Client: The target is the bacterial endolytic peptidoglycan transglycosylase RlpA: MSFLVACAAPNNQTDSAVEVTRTIYGAASWYGPKFQGQRTASGERFDKEKLTAAHPTLPFDTLVRVTNESNGKSVIVRINDRGPFAGKRIIDLSQRAAHIIGIMQSGVGPVKLDVLRETAI

The starting nanobody, numbered sequentially along its chain, is: EVQLQESGGGLVQAGGSLRLSCAASGSTSNIILMGWYRQAPGKQREVVAVILRDGYTKYVDSVKGRFTISRDNAKNTVYLQMNSLKPEDTAVYYCNVERGGGRYRREWGKGTLVTVSS

Predicted starting complex, target first:
């Protein structure tokens, strides 16, 4: 069988280049306005307009895709803080991230977290 | 839908520089991640760099300090400035975007070849 190899560029929708290493389900909430400008556990100051989040154990600078299970909206955030440590919440989002996935009004929502490969993105 | 048009590949000597461009058109307000990936002959495709909607960037270790991802919001264009190129950087480079929504969706460019000779 002869095969003429041309440009091998894929145009398909895949997740092969950004590997999901772990998937976690739980509730997300978001930072209230009093946290603006306070130092996070990473030392970075919290900025409600950045796409950041708190997680109890994930390494800082880990990228996480957060999907609101109620509406299917997603955002990718960077971990720069610690918590939450009690209850059913597994992640606290910046205001901008919460706005994007539509949990601002409810204050909390069911999410899927896809942890993206830490060293390869 | 988002359409991607890549440019800027070519042949360059080791130590040289290239700038890749990827113009995005269509429904660009829903893009949650933009990035550059590469595939060398006989190897699997790997991420090179990504940029989030708020401008945060992340790089694979092998290109840190040499490559810079950036974006021009007015042109809906993402760039990869590649400096201090090495033969091992030889690959087809692909632009990629991920859109948010009910179904996870990625759009890929057709790729642009970068060849680095010694």
């Amino acid at each position: 069988m002869s095969f003429l190899v041309a440009c091998a560029a894929p145009n398909n929708q895949t997740d092969s280049a950004v590997e999901v290493t772990r998937t976690i389900y739980g509730a997300a909430s978001w930072y209230g306005p009093k946290f603006q400008g306070q130092r996070t556990a990473s030392g970075e100051r919290f900025d409600k307009e950045k796409l950041t989040a708190a997680h109890p154990t994930l390494p800082f600078d880990t990228l996480v895709r957060v999907t609101n299970e109620s509406n299917g909206k997603s955002v990718i955030v960077r971990i720069n803080d610690r918590g939450p440590f009690a209850g059913k919440r597994i992640i606290d989002l910046s205001q901008r991230a919460a706005h994007i996935i539509g949990i601002m009004q409810s204050g909390v929502g069911p999410v899927k977290l896809d942890v993206l490969r830490e060293t390869a993105i | 839908e988002v359409q991607l048009q890549e440019s800027g590949g070519g042949l360059v000597q080791a130590g040289g520089s290239l700038r890749l461009s990827c113009a995005a058109s269509g429904s660009t307000s829903n893009i949650i991640l933009m990035g550059w990936y590469r595939q060398a002959p006989g190897k699997q495709r790997e991420v090179v760099a990504v940029i989030l909607r708020d401008g945060y960037t992340k790089y694979v270790d092998s290109v840190k300090g040499r490559f810079t991802i950036s974006r021009d919001n007015a042109k809906n264009t993402v760039y990869l400035q590649m400096n201090s190129l090495k033969p091992e950087d030889t690959a087809v480079y692909y632009c990629n975007v991920e859109r948010g929504g009910g179904r996870y969706r990625r759009e890929w460019g057709k790729g642009t070849l970068v060849t680095v000779s010694s």

Consultant: Every structure and binding outcome here comes from prediction rather than measurement.

Client: Imagine the starting binder with only R53A. Its Arg53, in CDR2, rests against the target's Ile100 and near the target's Arg96. How would affinity compare?

Consultant: Predicted affinity is much higher, so R53A is carried forward. Ala53 only grazes the target's Leu51 and Arg96, the pose shifts, and the binder's Arg105 gains a hydrogen bond to the backbone of target Gly72. Relieving repulsion between two positive charges probably outweighs the lost packing.

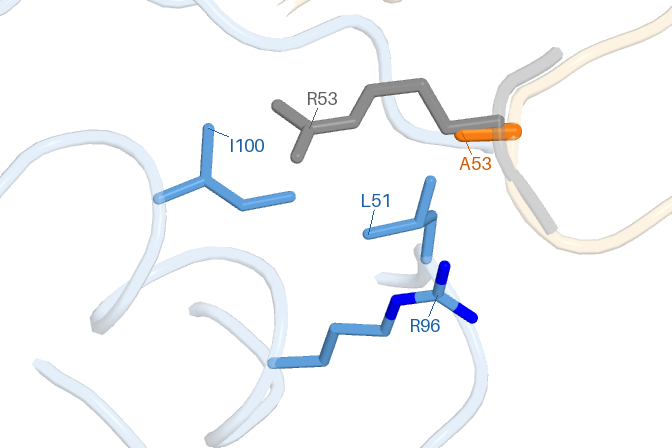
R53A near target Leu51, Arg96 and Ile100, with the old side chain gray, the new one orange and target residues blue. The close-ups each come from a single predicted structure, whose polar contacts are dashed; the text counts only contacts that most of the models share.

Client: Does D54Y make a better or worse binder? Asp54, in CDR2, packs against target Lys50 and Leu51 and hydrogen-bonds to the Leu51 backbone.

Consultant: A far worse one, as modelled, with no reliable pose. A bulky ring probably cannot reproduce the short aspartate's backbone bond.

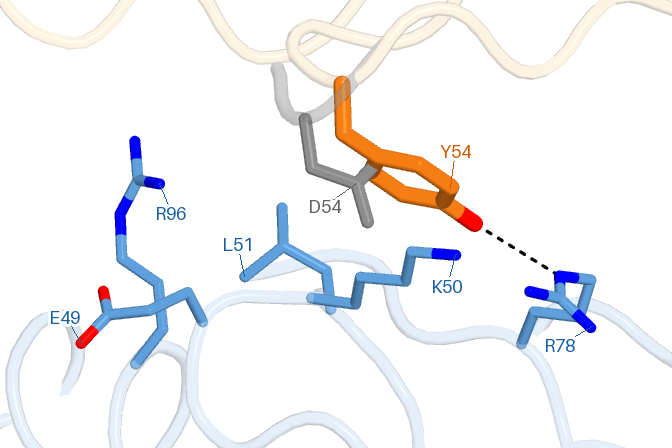
D54Y beside target Lys50, Leu51 and Arg78.

Client: Give a verdict on A53N/Y56E/G100N/R105S: tighter, looser or the same? In CDR2, Ala53 grazes target Leu51 and Arg96, and Tyr56 lies against Leu63 and Arg78. In CDR3, Gly100 bonds backbone to backbone with target Ser74, while Arg105 hydrogen-bonds to Gly72 and Ser74.

Consultant: Much looser, by prediction, and no convincing complex forms. Losing the ring at 56 and arginine's reach at 105 could both matter, but the four edits cannot be separated.

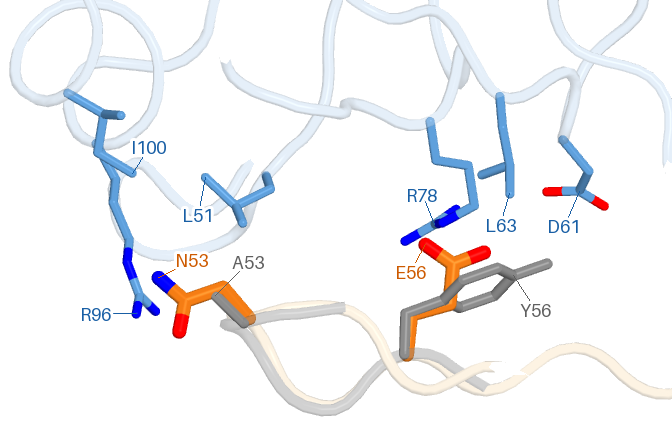
Y56E and A53N on the earlier pose, near target Leu51, Leu63, Arg78 and Arg96.

Client: Could L33R cost the binder grip, or add some? Leu33, in CDR1, sits against target Ile76.

Consultant: The predicted grip loosens sharply. The binder docks differently, with Arg33 against the target's like-charged Arg117 and bonded to the Ala120 backbone. I infer that a charged group is a poor partner for hydrophobic Ile76.

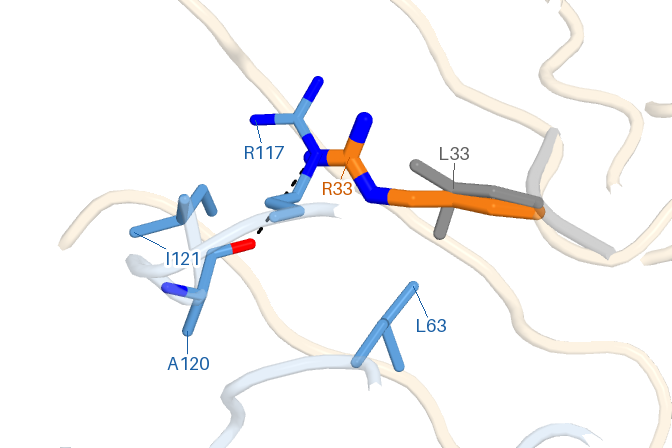
L33R near target Arg117 and Ala120, with the old binder laid onto the new pose.

Client: Say what D54W does to the interaction. It replaces the aspartate that touches target Lys50 and Leu51.

Consultant: It greatly loosens the modelled interaction, leaving no dependable pose. Two aromatics have now each fared badly here, suggesting that the site favors a small hydrogen-bond acceptor over extra surface.

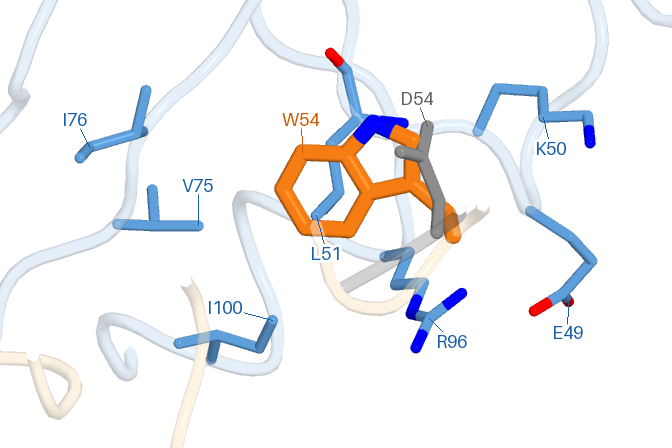
D54W on the earlier pose, near target Lys50, Leu51 and Arg96.

Client: How would affinity compare with I32W/L52H/A53Y/Y56E? Ile32, in CDR1, covers target Ser74, Val75 and Ile76. In CDR2, Leu52 meets Ile76, Ala53 skims Leu51 and Arg96, and Tyr56 meets Leu63 and Arg78.

Consultant: Expected affinity is far below that of the best design so far, and the docking is unresolved. Large rings may crowd the target strand while polar groups weaken the hydrophobic contact, though no single edit can be blamed.

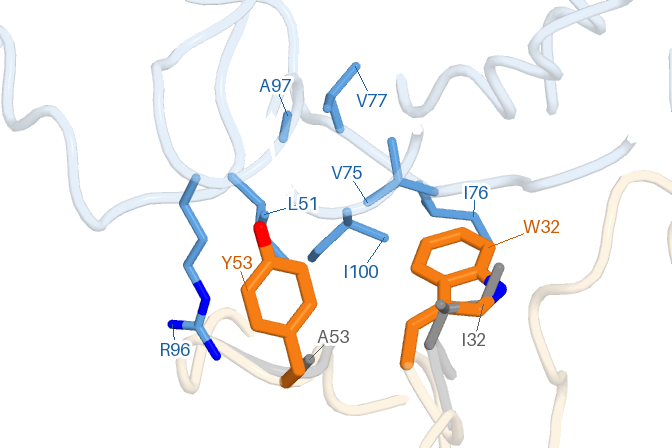
I32W and A53Y on the earlier pose, near target Leu51, Val75, Ile76 and Arg96.

Client: Is the binder better or worse with L52F alone? Leu52 rests on target Ile76.

Consultant: Far worse, in the prediction. The pose changes, and Phe52 lies against target Arg78 instead. Both side chains are hydrophobic, so shape is the likely problem: a flat ring may not fit where a branched chain does.

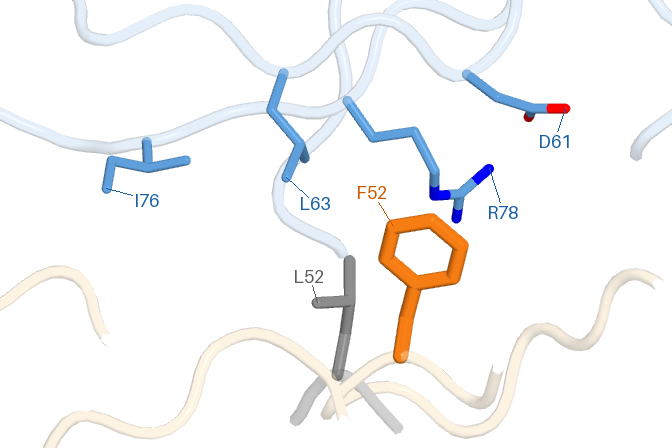
L52F among target Leu63, Ile76 and Arg78.

Client: Tighter, looser or the same with I32T/D54Y/Y56N/R105K? Binder Ile32 covers target Ser74 through Ile76, Asp54 holds Lys50 and Leu51, Tyr56 meets Leu63 and Arg78, and Arg105 bonds to Gly72 and Ser74.

Consultant: Much looser, as computed, without a trustworthy pose. D54Y is already damaging alone, so this says little about the other three edits.

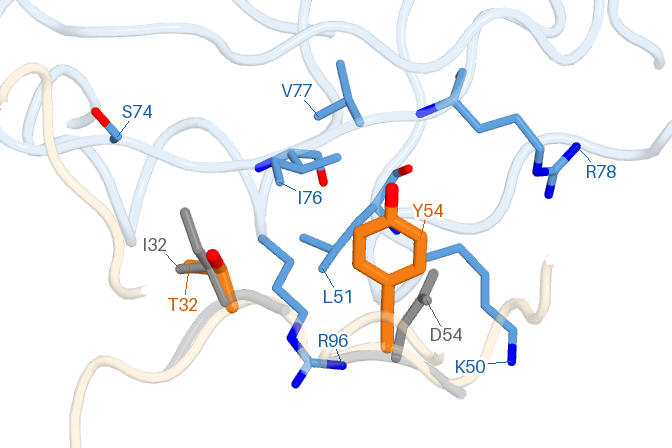
D54Y and I32T on the earlier pose, near target Lys50, Leu51, Ser74 and Ile76.

Client: Could D54W/E98N/G100K/Y104H change the grip? Asp54 bonds to target Leu51. In CDR3, Glu98 forms a salt bridge with target Arg65, Gly100 pairs with the Ser74 backbone, and Tyr104 brushes Asn12.

Consultant: The modelled grip weakens greatly, and no clear pose emerges. D54W could account for that alone, although removing the charge that pairs with Arg65 may add to it.

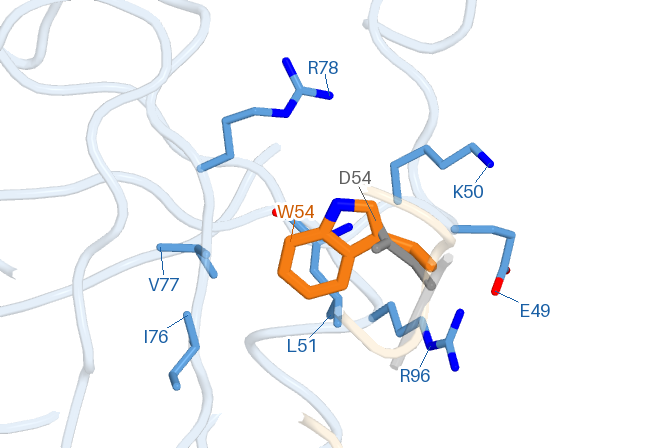
D54W on the earlier pose, beside target Lys50, Leu51 and Arg78.

Client: What does I32L/L52I/Y56W/Y104V do to the interaction? Binder Ile32 covers target Ser74 through Ile76, Leu52 meets Ile76, Tyr56 meets Leu63 and Arg78, and Tyr104 brushes Asn12.

Consultant: It tightens the predicted interaction, and all four edits are carried forward with R53A. Leu32 keeps the same partners, Ile52 adds target Leu63, Trp56 adds Asp61, and Val104 settles against Arg65. As the pose shifts, the binder's framework Tyr37 trades target Ala17 for packing and a hydrogen bond with Glu118, while binder Lys58 leaves Asp61 and Leu63. Keeping each position's hydrophobic character while adjusting its shape probably improves the fit, but the credit belongs to the set.

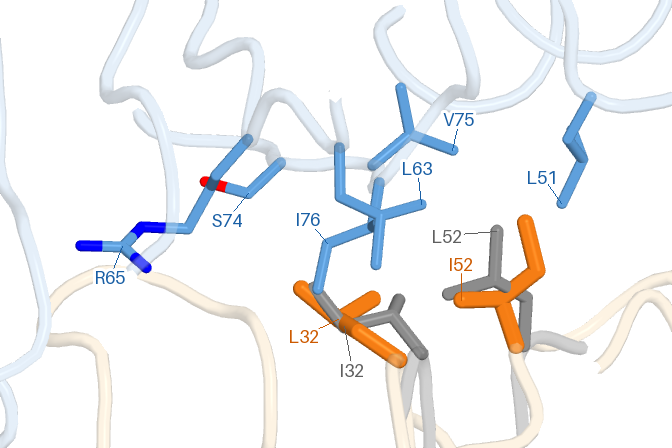
I32L and L52I beside target Leu63, Ser74, Val75 and Ile76.

Client: Imagine that design with only Y59D added. Tyr59, in CDR2, just skims target Ile121. How would affinity compare?

Consultant: Predicted affinity is lower, so the edit is dropped. Asp59 has no steady partner, and the pose shifts: binder Tyr37 loses target Glu118, though Lys58 gains a salt bridge to it. The old contact is too slight to explain this, so the tyrosine may support the binder's own structure.

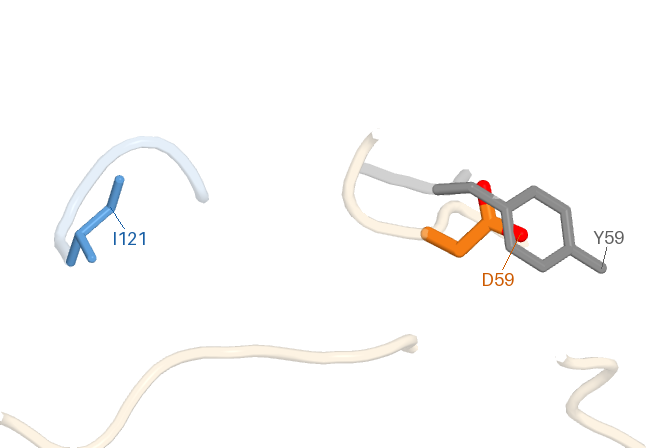
Y59D near target Ile121.

Client: Better or worse with I52Q/E98Q/G101F/R106K? Ile52 packs against target Leu63 and Ile76. In CDR3, Glu98 pairs with target Arg65, Gly101 grazes Gly72 and Ser74, and Arg106 touches Glu19 and forms a salt bridge with Glu118.

Consultant: Far worse, as modelled. In a shifted pose, Gln52 makes only glancing contacts, Gln98 moves to target Val18, and Lys106 to Ser16. Phe101 does pack against Gly72 and Lys73, but that apparently cannot offset losing two salt bridges and a hydrophobic contact.

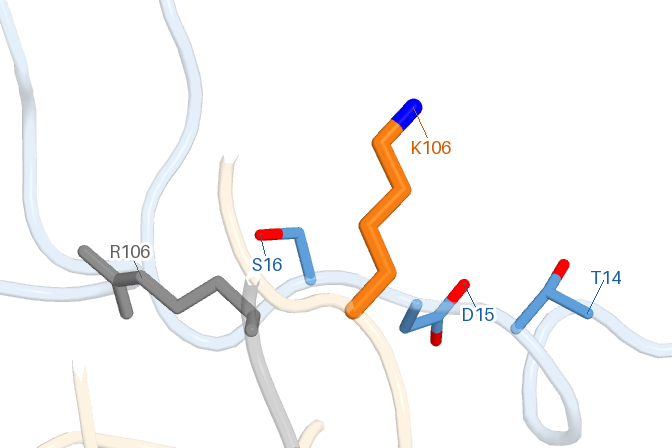
R106K near target Thr14, Asp15 and Ser16, with the old binder laid onto the new pose.

Client: Your verdict on G102L: tighter, looser or the same? Gly102, in CDR3, lightly touches target Gly72.

Consultant: Much looser, by prediction. Leu102 gains packing and a backbone hydrogen bond with Gly72, yet the pose shifts, parting binder Tyr37 from target Glu118 and binder Lys58 from Thr119. The loop may need glycine's flexibility, and a local gain can cost contacts elsewhere.

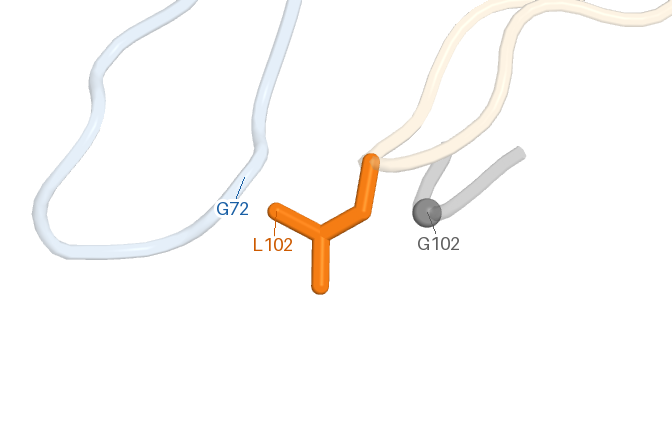
G102L beside target Gly72.

Client: Could L32V/K58Y/E98Q/V104W cost grip, or add it? Leu32 covers target Ser74 through Ile76, and CDR2's Lys58 bonds to the Thr119 backbone and touches Ile121. Binder Glu98 and Val104 both contact target Arg65.

Consultant: The expected grip loosens severely, with no settled pose. Neutralizing one of Arg65's partners and enlarging the other may disrupt that site, but the other edits could matter as much.

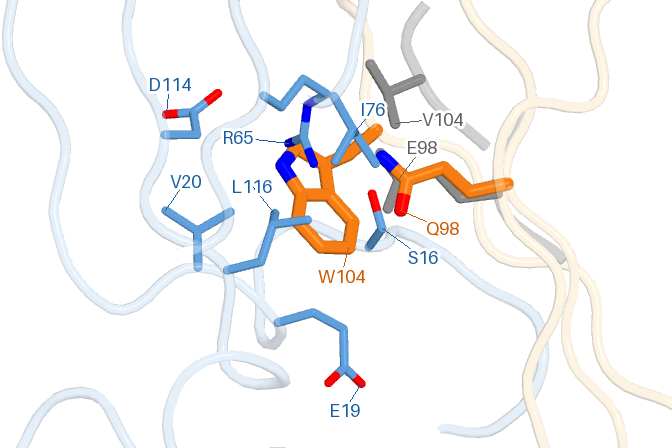
V104W and E98Q on the earlier pose, near target Glu19, Arg65 and Leu116.

Client: Say what D54E/G101F/G102N/R106Q does. Binder Asp54 holds target Lys50 and Leu51, Gly101 and Gly102 skim Gly72, with Gly101 also near Ser74, and Arg106 contacts Glu19 and Glu118.

Consultant: It greatly loosens the computed interaction, and no pose is reliable. Glutamine cannot form arginine's salt bridge, glutamate may be too long at 54, and replacing two glycines may stiffen CDR3. None of these is isolated.

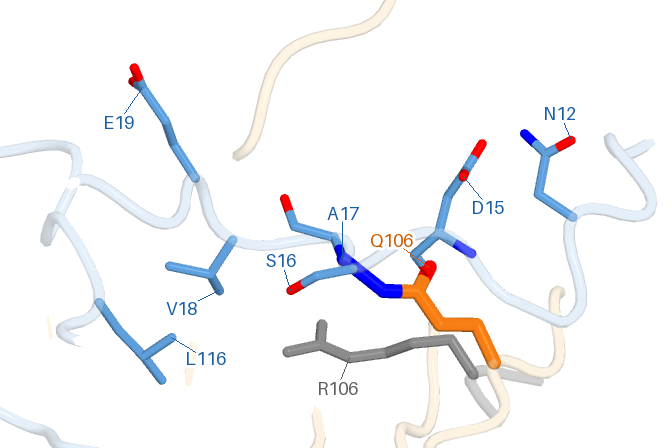
R106Q near target Ser16, Glu19 and Leu116.

Client: How would affinity compare with L33D/D54K/K58R/Y59F? Binder Leu33 meets target Ile76, Asp54 holds Lys50 and Leu51, Lys58 contacts Thr119 and Ile121, and Tyr59 skims Ile121.

Consultant: Predicted affinity is far lower, with no credible docking. Plausible causes are a charge facing hydrophobic Ile76 and a lysine beside the target's Lys50. The two milder edits cannot be judged in this company.

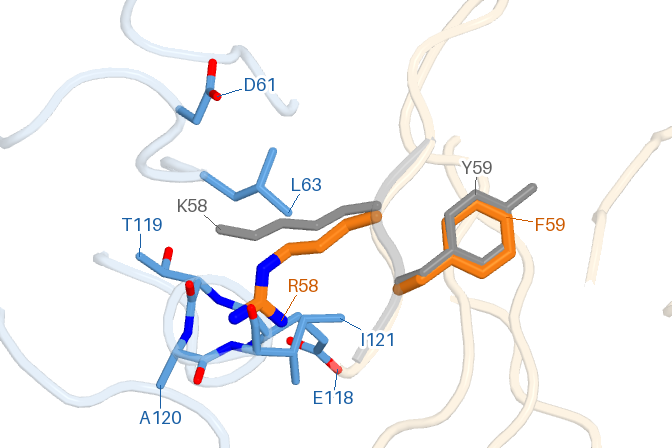
K58R and Y59F on the earlier pose, near target Glu118, Thr119 and Ile121.

Client: Does L33M/W56I/K58W/R106H make a better or worse binder? Leu33 meets target Ile76, Trp56 spans Asp61, Leu63 and Arg78, Lys58 contacts Thr119 and Ile121, and Arg106 contacts Glu19 and Glu118.

Consultant: A far worse one, in the model, and its placement is uncertain. Isoleucine offers less surface than tryptophan, and mostly neutral histidine is a poor partner for Glu118, so several losses probably combine.

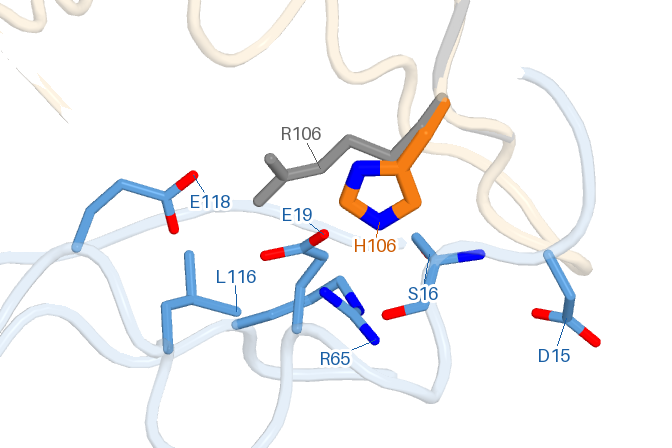
R106H on the earlier pose, near target Glu19, Arg65 and Glu118.

Client: Tighter, looser or the same with A53Y/D54H/Y59H/E98M? Binder Ala53 grazes target Leu51 and Arg96, Asp54 holds Lys50 and Leu51, Tyr59 skims Ile121, and Glu98 pairs with Arg65.

Consultant: Much looser, as predicted binding goes. The binder docks differently, with Tyr53 against target Glu44 and Arg78, and His54 bonding to Ser42, Glu44 and Asp61. His59 still skims Ile121, and Met98 only brushes Val18 and Leu63. The new bonds apparently cannot replace those to Leu51 and Arg65.

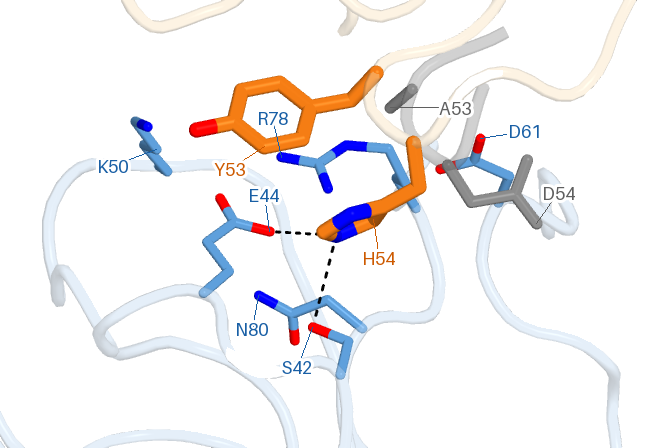
D54H and A53Y near target Ser42, Glu44, Asp61 and Arg78, with the old binder laid onto the new pose.

Client: Could V50W/K58Q/V104H/R106I change the grip? Val50, in CDR2, packs against target Glu118. Binder Lys58 contacts Thr119 and Ile121, Val104 meets Arg65, and Arg106 contacts Glu19 and Glu118.

Consultant: The modelled grip loosens greatly, leaving no firm pose. Tryptophan may crowd Glu118 just as isoleucine removes its salt bridge, though the effects cannot be separated.

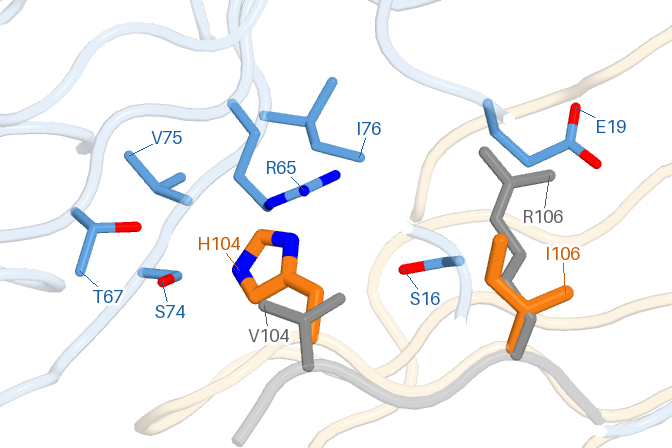
R106I and V104H on the earlier pose, near target Glu19, Arg65 and Ser74.

Client: Which design is best overall?

Consultant: The one carrying I32L/L52I/R53A/Y56W/Y104V, which has a confidently modelled interface and is predicted to bind far better than the start: EVQLQESGGGLVQAGGSLRLSCAASGSTSNILLMGWYRQAPGKQREVVAVIIADGWTKYVDSVKGRFTISRDNAKNTVYLQMNSLKPEDTAVYYCNVERGGGRVRREWGKGTLVTVSS

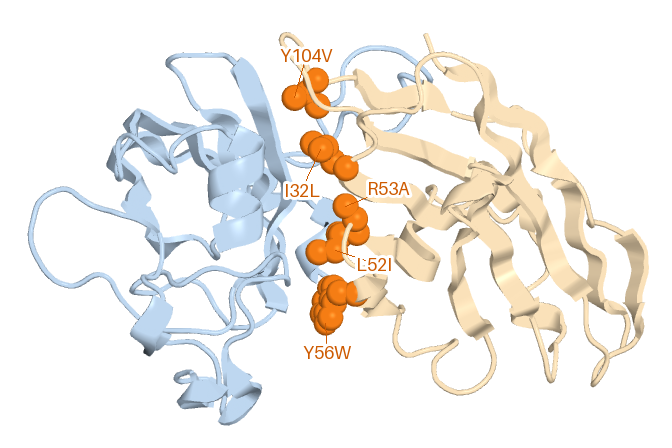
The whole final complex, with the target pale blue, the binder pale orange and side chains that differ from the start as orange spheres.

Client: What does this target want from a binder?

Consultant: The predictions favor branched hydrophobic side chains at binder positions 32, 33 and 52, covering the target strands around Ile76 and Leu63, with a broad aromatic at 56 reaching Arg78. They favor a small, neutral residue at 53, near target Arg96, and aspartate at 54 for the Leu51 backbone.

Around that core, binder Glu98 and Val104 engage target Arg65, while Tyr37, Val47, Val50 and Arg106 surround Glu118, and Lys58 holds Thr119 and Ile121. Support for these is less direct, since they are either unchanged or edited only in combinations.

The single edits argue against arginine at 33 or 53, phenylalanine at 52, large aromatics at 54, aspartate at 59 and leucine at 102. Overall, the predictions favor removing like-charge repulsion and refining hydrophobic shape while preserving the salt bridges and the CDR3 glycines.